Designing a nanobody against a Pseudomonadota toxin

An arginine projects from a helix of the target, a toxin from Pseudomonadota, and meets both an aromatic ring and an acidic side chain of the starting nanobody. Arginine can serve both because its positive charge sits at the end of a long hydrocarbon stem.

Target sequence: MARKLIRWSPEKDRNLRSDPGRLGIGLRDCARVIIAGQILADIPNPNYPNQRMFVIAIRDYAFAVPYIEENGSIFLKTAFPSRKLTAIYLRRQ

Starting nanobody: QVQLVESGGGLVQAGGSLRLSCAASGFTLSIFIMAWYRQAPGKQRELVAAIFTSGGTRYADFVKGRFTISRGNAKNTVYLQMNSLSVEDTAVYYCATLQESEGVISLLYWGQGTQVTVSS

Modelled complex:
């Protein structure tokens, strides 16, 4: 029987991918990075006490990916690039 | 009916290389995400490398460029070339099949595992 590892909303993924400020990157892309264990940080989301955020790298930018854990699987809520997190985790010179 | 069989493990000195193979039967692996996981004694299984249906690859941070995942579709086999091995790479290595659907990535199948032991 298949075990769900990571889930996300396909509609949210499409909306994010269509946003020019996100480099054509959606939640499917983030899920692929996260499943591969390429996580720069896993930090609390201060605005939502039941959520955490992954910090991941895609195309030389850091993305924050708020998520929740449900019964051994991860649900990705959204994703956004961050210049601040890029400076912190990717250490541009 | 569905089976993943790993091979190529063994004992190797630090700095050495091994090539793992994972032969699939009962399904065509080219339409799935294929992955290698490893489990050291007393630790949880962790992903090592994945190869996506597009051919794109991703690696765990601890790999640090030392390993390469590849797929031989004609042989229905996925490989892991492991170079510059260290004692910390000692583990049972498992092949796994992942499926990406609309809004989900799921784990479908595991192999039985192959032992890799790196001596200092």
């Amino acid at each position: 029987m298949a075990r769900k590892l990571i889930r996300w909303s396909p509609e949210k993924d499409r909306n994010l991918r269509s946003d020019p400020g996100r480099l054509g990157i959606g939640l499917r892309d983030c899920a692929r990075v996260i499943i591969a264990g390429q996580i720069l940080a896993d930090i609390p989301n201060p605005n939502y006490p039941n959520q955490r955020m992954f910090v991941i790298a895609i195309r030389d930018y850091a993305f924050a990916v708020p998520y929740i854990e449900e019964n051994g699987s991860i649900f990705l809520k959204t994703a956004f690039p961050s210049r601040k997190l890029t400076a912190i985790y990717l250490r541009r010179q | 009916q569905v089976q993943l069989v790993e091979s190529g493990g063994g004992l190797v000195q630090a700095g050495g290389s091994l090539r793992l193979s994972c032969a699939a039967s009962g399904f065509t692996l080219s339409i799935f995400i294929m992955a290698w996981y490893r489990q050291a004694p007393g630790k949880q299984r962790e992903l090592v490398a994945a190869i996506f249906t597009s051919g794109g690859t991703r690696y765990a941070d601890f790999v640090k460029g030392r390993f390469t995942i590849s797929r031989g579709n004609a042989k229905n086999t996925v490989y892991l070339q492991m170079n510059s091995l260290s004692v910390e790479d000692t583990a049972v290595y498992y092949c796994a099949t992942l499926q990406e659907s609309e809004g989900v990535i799921s784990l479908l199948y595991w192999g039985q595992g192959t032992q890799v032991t790196v001596s200092s």

This arginine is target R32, and its binder partners are F52 in CDR2 and E100 in CDR3. Binder residues 103 to 107 pair backbone to backbone with the target's N-terminal strand, while binder R58 lies against target V33, A36 and Q38. Every structure and outcome here is a prediction, with no binding experiment behind it. Each design makes replacements in the template, the best binder so far, and is compared with it.

Design 1. With L98V/E102D, the binder likely ranks below the template. The shorter V98 loses a faint contact with target L5, while D102 stays against target P10 and gains a salt bridge to target R28. The pose shifts, and binder Y59 loses its hydrogen bond to target Q38. The rearrangement may cost more than the new ion pair supplies, and the starting nanobody remains the template.

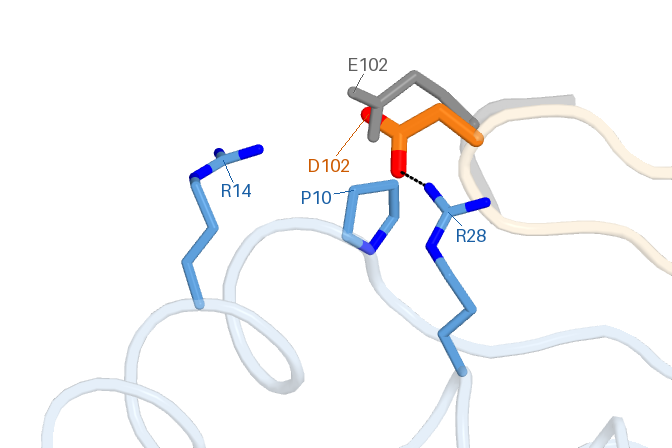
E102D near target P10, R14 and R28, with the old side chain gray, the new one orange and target residues blue. Throughout, dashed lines are the polar contacts of just the one model drawn; some don't hold up in repeat predictions, and the text doesn't count them.

Design 2. For I31L/S106T, the computed verdict is beneficial. Neither side chain at binder position 31 makes a lasting target contact. S106 only grazes the target's N-terminal residues, whereas T106 rests against target A2 and R3. Threonine's extra methyl group and preference for strands plausibly help, although neither replacement is tested alone. Both enter the template.

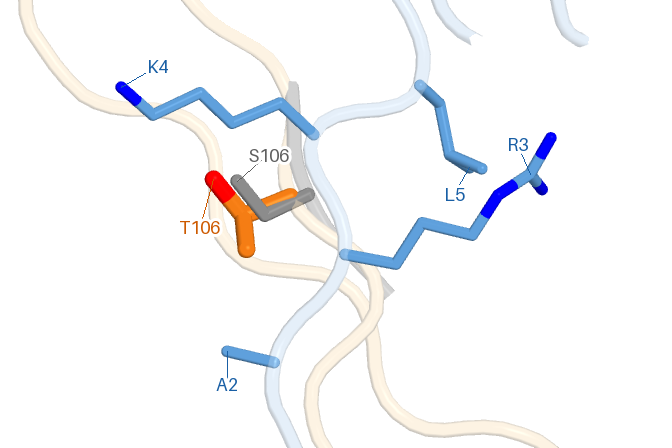
S106T beside target A2, R3, K4 and L5.

Design 3. As for S54D/E102D, this binder is predicted to hold the target more tightly. S54 has no steady partner, but D54 forms a salt bridge with target R32. D102 keeps the contact with target P10 and pairs with target R14, despite lying near the like charge of target D13. Added charge pairing probably explains the gain, and both replacements are carried forward.

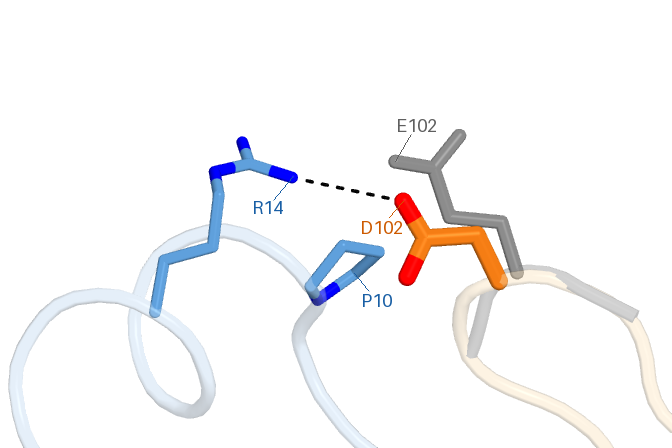
E102D with target P10 and R14.

Design 4. The L98V/L108Y variant shows greatly reduced binding in the prediction. Position 98 trades target L5 for I35, and Y108 leans on target R3 where leucine only brushed M1 and A2. Binder I105 loses its backbone hydrogen bond with target L5, suggesting that the strand pairing is disturbed. The template is unchanged.

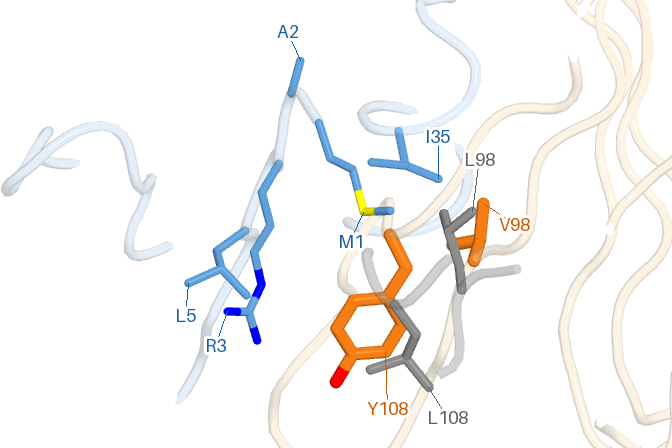
L98V/L108Y among target M1, A2, R3, L5 and I35.

Design 5. With R58Y/D102Y, the binder likely ranks far below the template. Y58 still reaches target A36 but gives up V33 and the hydrogen bond to Q38. Y102 keeps target P10 without the salt bridge to R14. The rigid rings seem to offer nothing in return for these losses, and neither is kept.

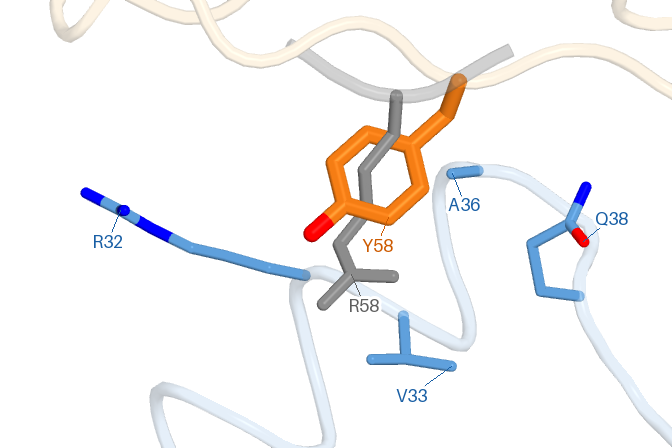
R58Y with target R32, V33, A36 and Q38.

Design 6. The predicted verdict on F52E/S101Q is strongly detrimental, so the template stands. F52 lies against target R32 and I35, whereas E52 offers only a salt bridge to R32. The pose moves, and binder D54 loses its own bridge to that arginine. Q101, like serine, merely skims target W8. Charge here appears to be a poor substitute for a nonpolar surface.

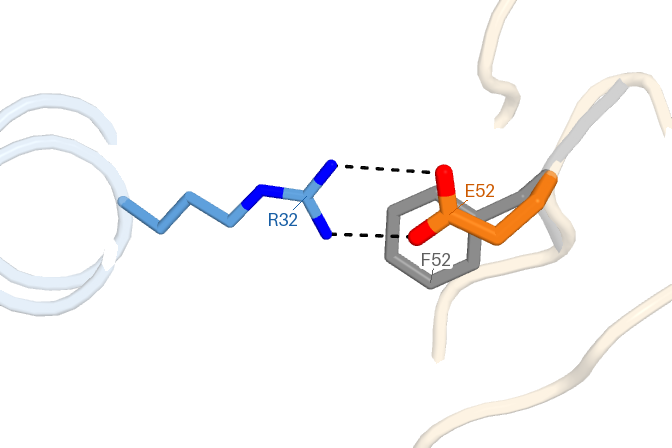
F52E beside target R32, with the old binder laid onto the new pose.

Design 7. Turning to E100W/T106E, the binder is expected to hold the target far more loosely, and the design is dropped. No reliable pose emerges, so only the old contacts can guide us. Tryptophan cannot reproduce the salt bridges from E100 to target R28 and R32, and glutamate replaces the compact threonine at target A2 and R3. Either could be responsible.

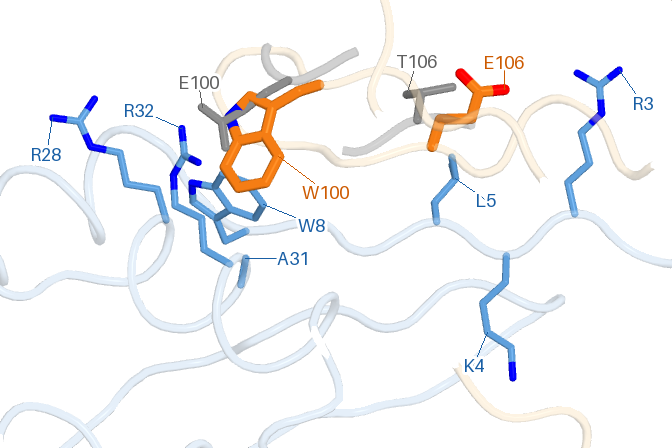
E100W/T106E with target residues including R3, W8, R28 and R32.

Design 8. The R58V/L107V variant shows much weaker predicted binding and is set aside. V58 retains only target A36 from the arginine's partners. V107 still hydrogen-bonds to target R3 but loses the leucine's contact with target L5, and binder D102 parts from target R14. Shortening side chains in separate parts of the interface may loosen the whole fit.

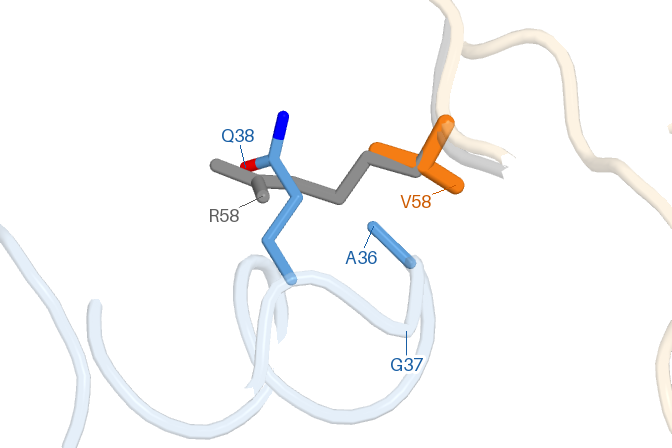
R58V near target A36, G37 and Q38, with the old binder laid onto the new pose.

Design 9. With D102G/L107V, the binder likely ranks below the template, which stays. This time V107 preserves both the backbone bond to target R3 and the contact with L5. G102 hardly reaches target P10 and cannot pair with R14. The visible loss is at position 102, but a cost from the smaller valine cannot be excluded.

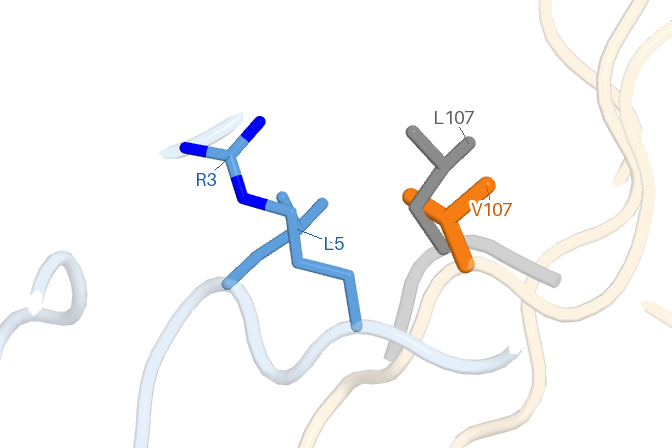
L107V with target R3 and L5.

Design 10. For I105R/L108T, the computed verdict is severely detrimental, and neither replacement is retained. The variant cannot be placed on the target with confidence. In the template, L108 only brushes target M1 and A2, while I105 nestles among target I6, W8, A31 and I35. Putting a charge into that hydrophobic pocket is the likelier problem.

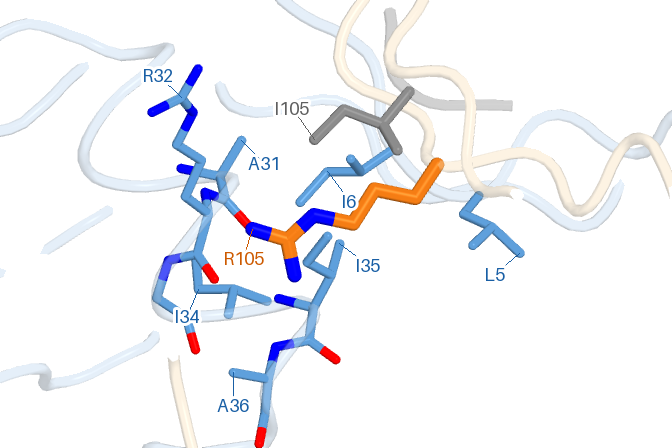
I105R near target L5, I6, A31 and I35, with the variant laid onto the earlier design's pose.

Design 11. In the case of F52V/G103N, the modelled binding is far looser, leaving the template as it is. N103 keeps glycine's backbone bond with target W8 and adds contact with P10. V52, however, loses the ring's contacts with target R32 and I35, and binder D54 loses its salt bridge. Valine is probably too small to keep CDR2 seated on the helix.

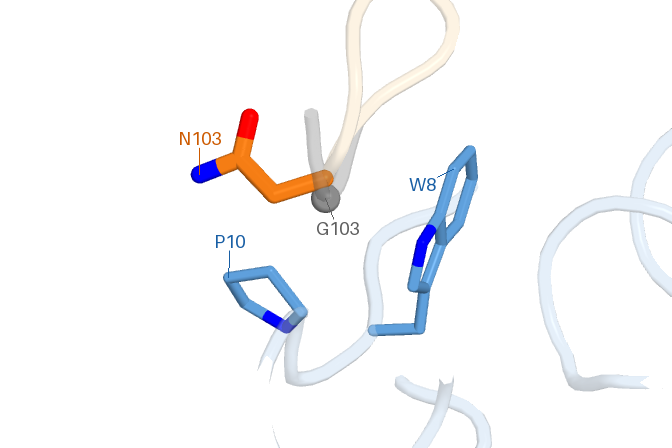
G103N with target W8 and P10.

Design 12. The R58M/G103W variant shows essentially unchanged predicted binding and is not adopted. M58 gives up target Q38 but lies along R32, V33 and A36. W103 keeps the backbone bond with target W8 and spreads over K4, R7 and P10, while binder D102 loses its bridge to target R14. Gains and losses may cancel, and position 103 evidently has room for a large side chain.

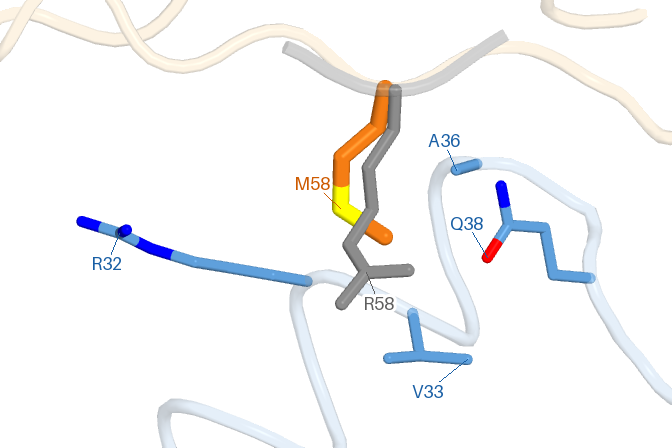
R58M with target R32, V33, A36 and Q38.

Design 13. With D102S/L108K, the binder likely ranks below the template and goes no further. S102 loses the salt bridge to target R14 and most of the contact with P10. K108, like leucine, scarcely meets target M1 and A2. Both replacements make the binder more positive, which may suit this arginine-rich site poorly.

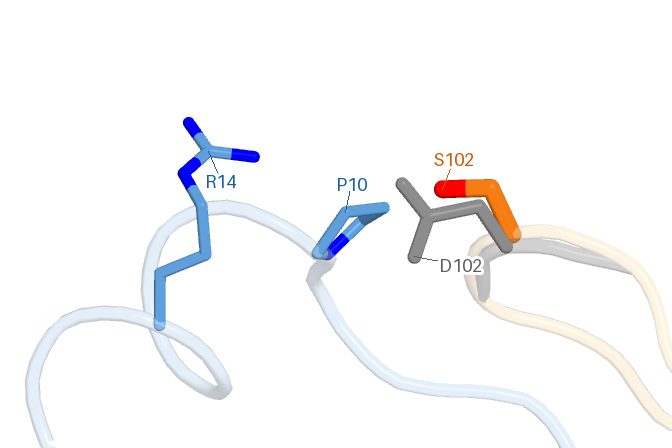
D102S beside target P10 and R14.

Design 14. The predicted verdict on I33V/G56D is beneficial. V33 loses a marginal contact with target I35. Where glycine had no steady partner, D56 forms a salt bridge with target R32, joining binder D54 and E100 around that arginine. This is the most plausible source of the gain, though it is not isolated. The pair enters the template, in which binder R58 no longer rests on target V33.

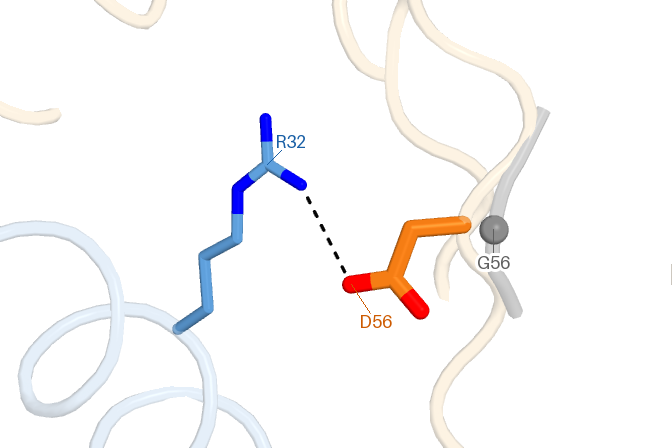
G56D with target R32.

Design 15. As for V104Q/T106Y, the binder is expected to hold the target more loosely, so the template is kept. Q104 retains target R7 but loses K4, and Y106 retains target R3 while exchanging A2 for L5. Binder L107 loses its own contact with target L5, so the tyrosine may simply displace a neighbor.

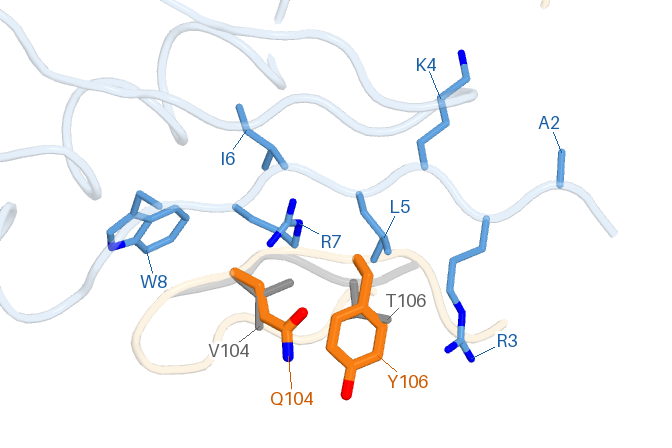
V104Q/T106Y along target residues A2 to W8.

Design 16. The F52W/I105W variant shows sharply reduced computed binding and is discarded. W52 keeps target I35 but leaves R32 for A36. W105 has the same partners as isoleucine, yet binder L98 comes away from target L5, and binder T106 from target R3. The contacts alone hardly explain so large a drop, though crowding by the larger rings is possible.

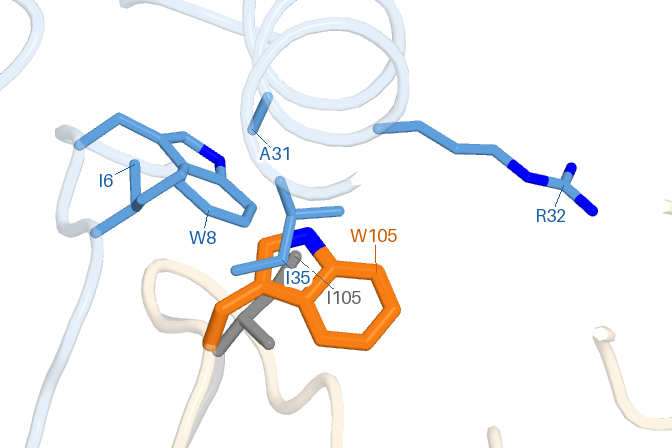
I105W among target I6, W8, A31, R32 and I35.

Design 17. With R58V/D102G, the binder likely ranks alongside the template, which is retained. In this template R58 rests only on target A36, and V58 keeps that contact while adding R32. G102 loses the bridge to target R14 and most contact with P10, but escapes the like charge of D13. Both replacements appeared earlier in poorer designs, so their effects may depend on the surrounding sequence.

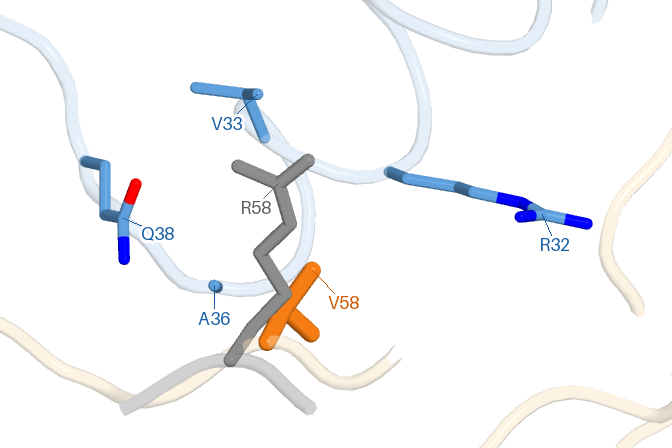
R58V with target R32, V33, A36 and Q38.

The best binder overall is design 14, which carries I31L/I33V/S54D/G56D/E102D/S106T. It is predicted to rank far above the starting nanobody, and its interface is modelled with confidence.

Final sequence: QVQLVESGGGLVQAGGSLRLSCAASGFTLSLFVMAWYRQAPGKQRELVAAIFTDGDTRYADFVKGRFTISRGNAKNTVYLQMNSLSVEDTAVYYCATLQESDGVITLLYWGQGTQVTVSS

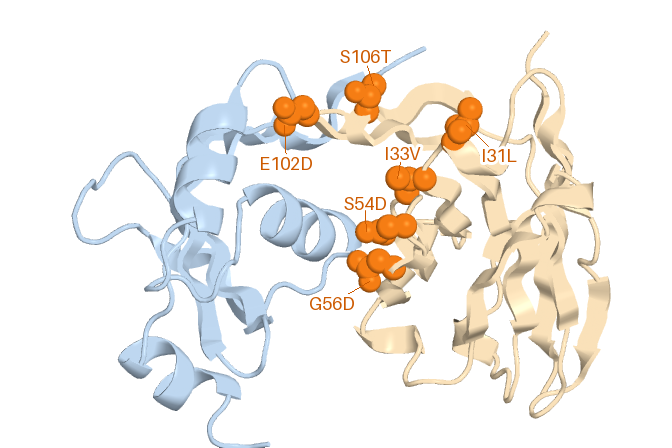
The whole final complex, with the target pale blue, the binder pale orange and side chains that differ from the start as orange spheres.

The predictions favor a binder that pairs with the target's N-terminal strand and surrounds target R32 with acidic side chains. The backbones of binder G103, I105 and L107 supply the pairing. Along this stretch, the preferred side chains are compact and branched at 104 and 106, with leucines at 98 and 107 against target L5 and isoleucine at 105 in the hydrophobic pocket. On the helix, the favored arrangement is phenylalanine at binder position 52 against target R32 and I35, with carboxylates at 54, 56 and 100. Binder L47 and Y59 add contacts with target A36 and Q38, respectively.

Binder positions 58, 102 and 103 tolerate change in some combinations, although the best design has aspartate at 102, facing target R14. The predictions argue against charge or extra bulk at binder positions 52 and 105, smaller side chains at 52, 98 and 107, and loss of the acid at 100. Because every design changes two residues together, each of these preferences remains an inference.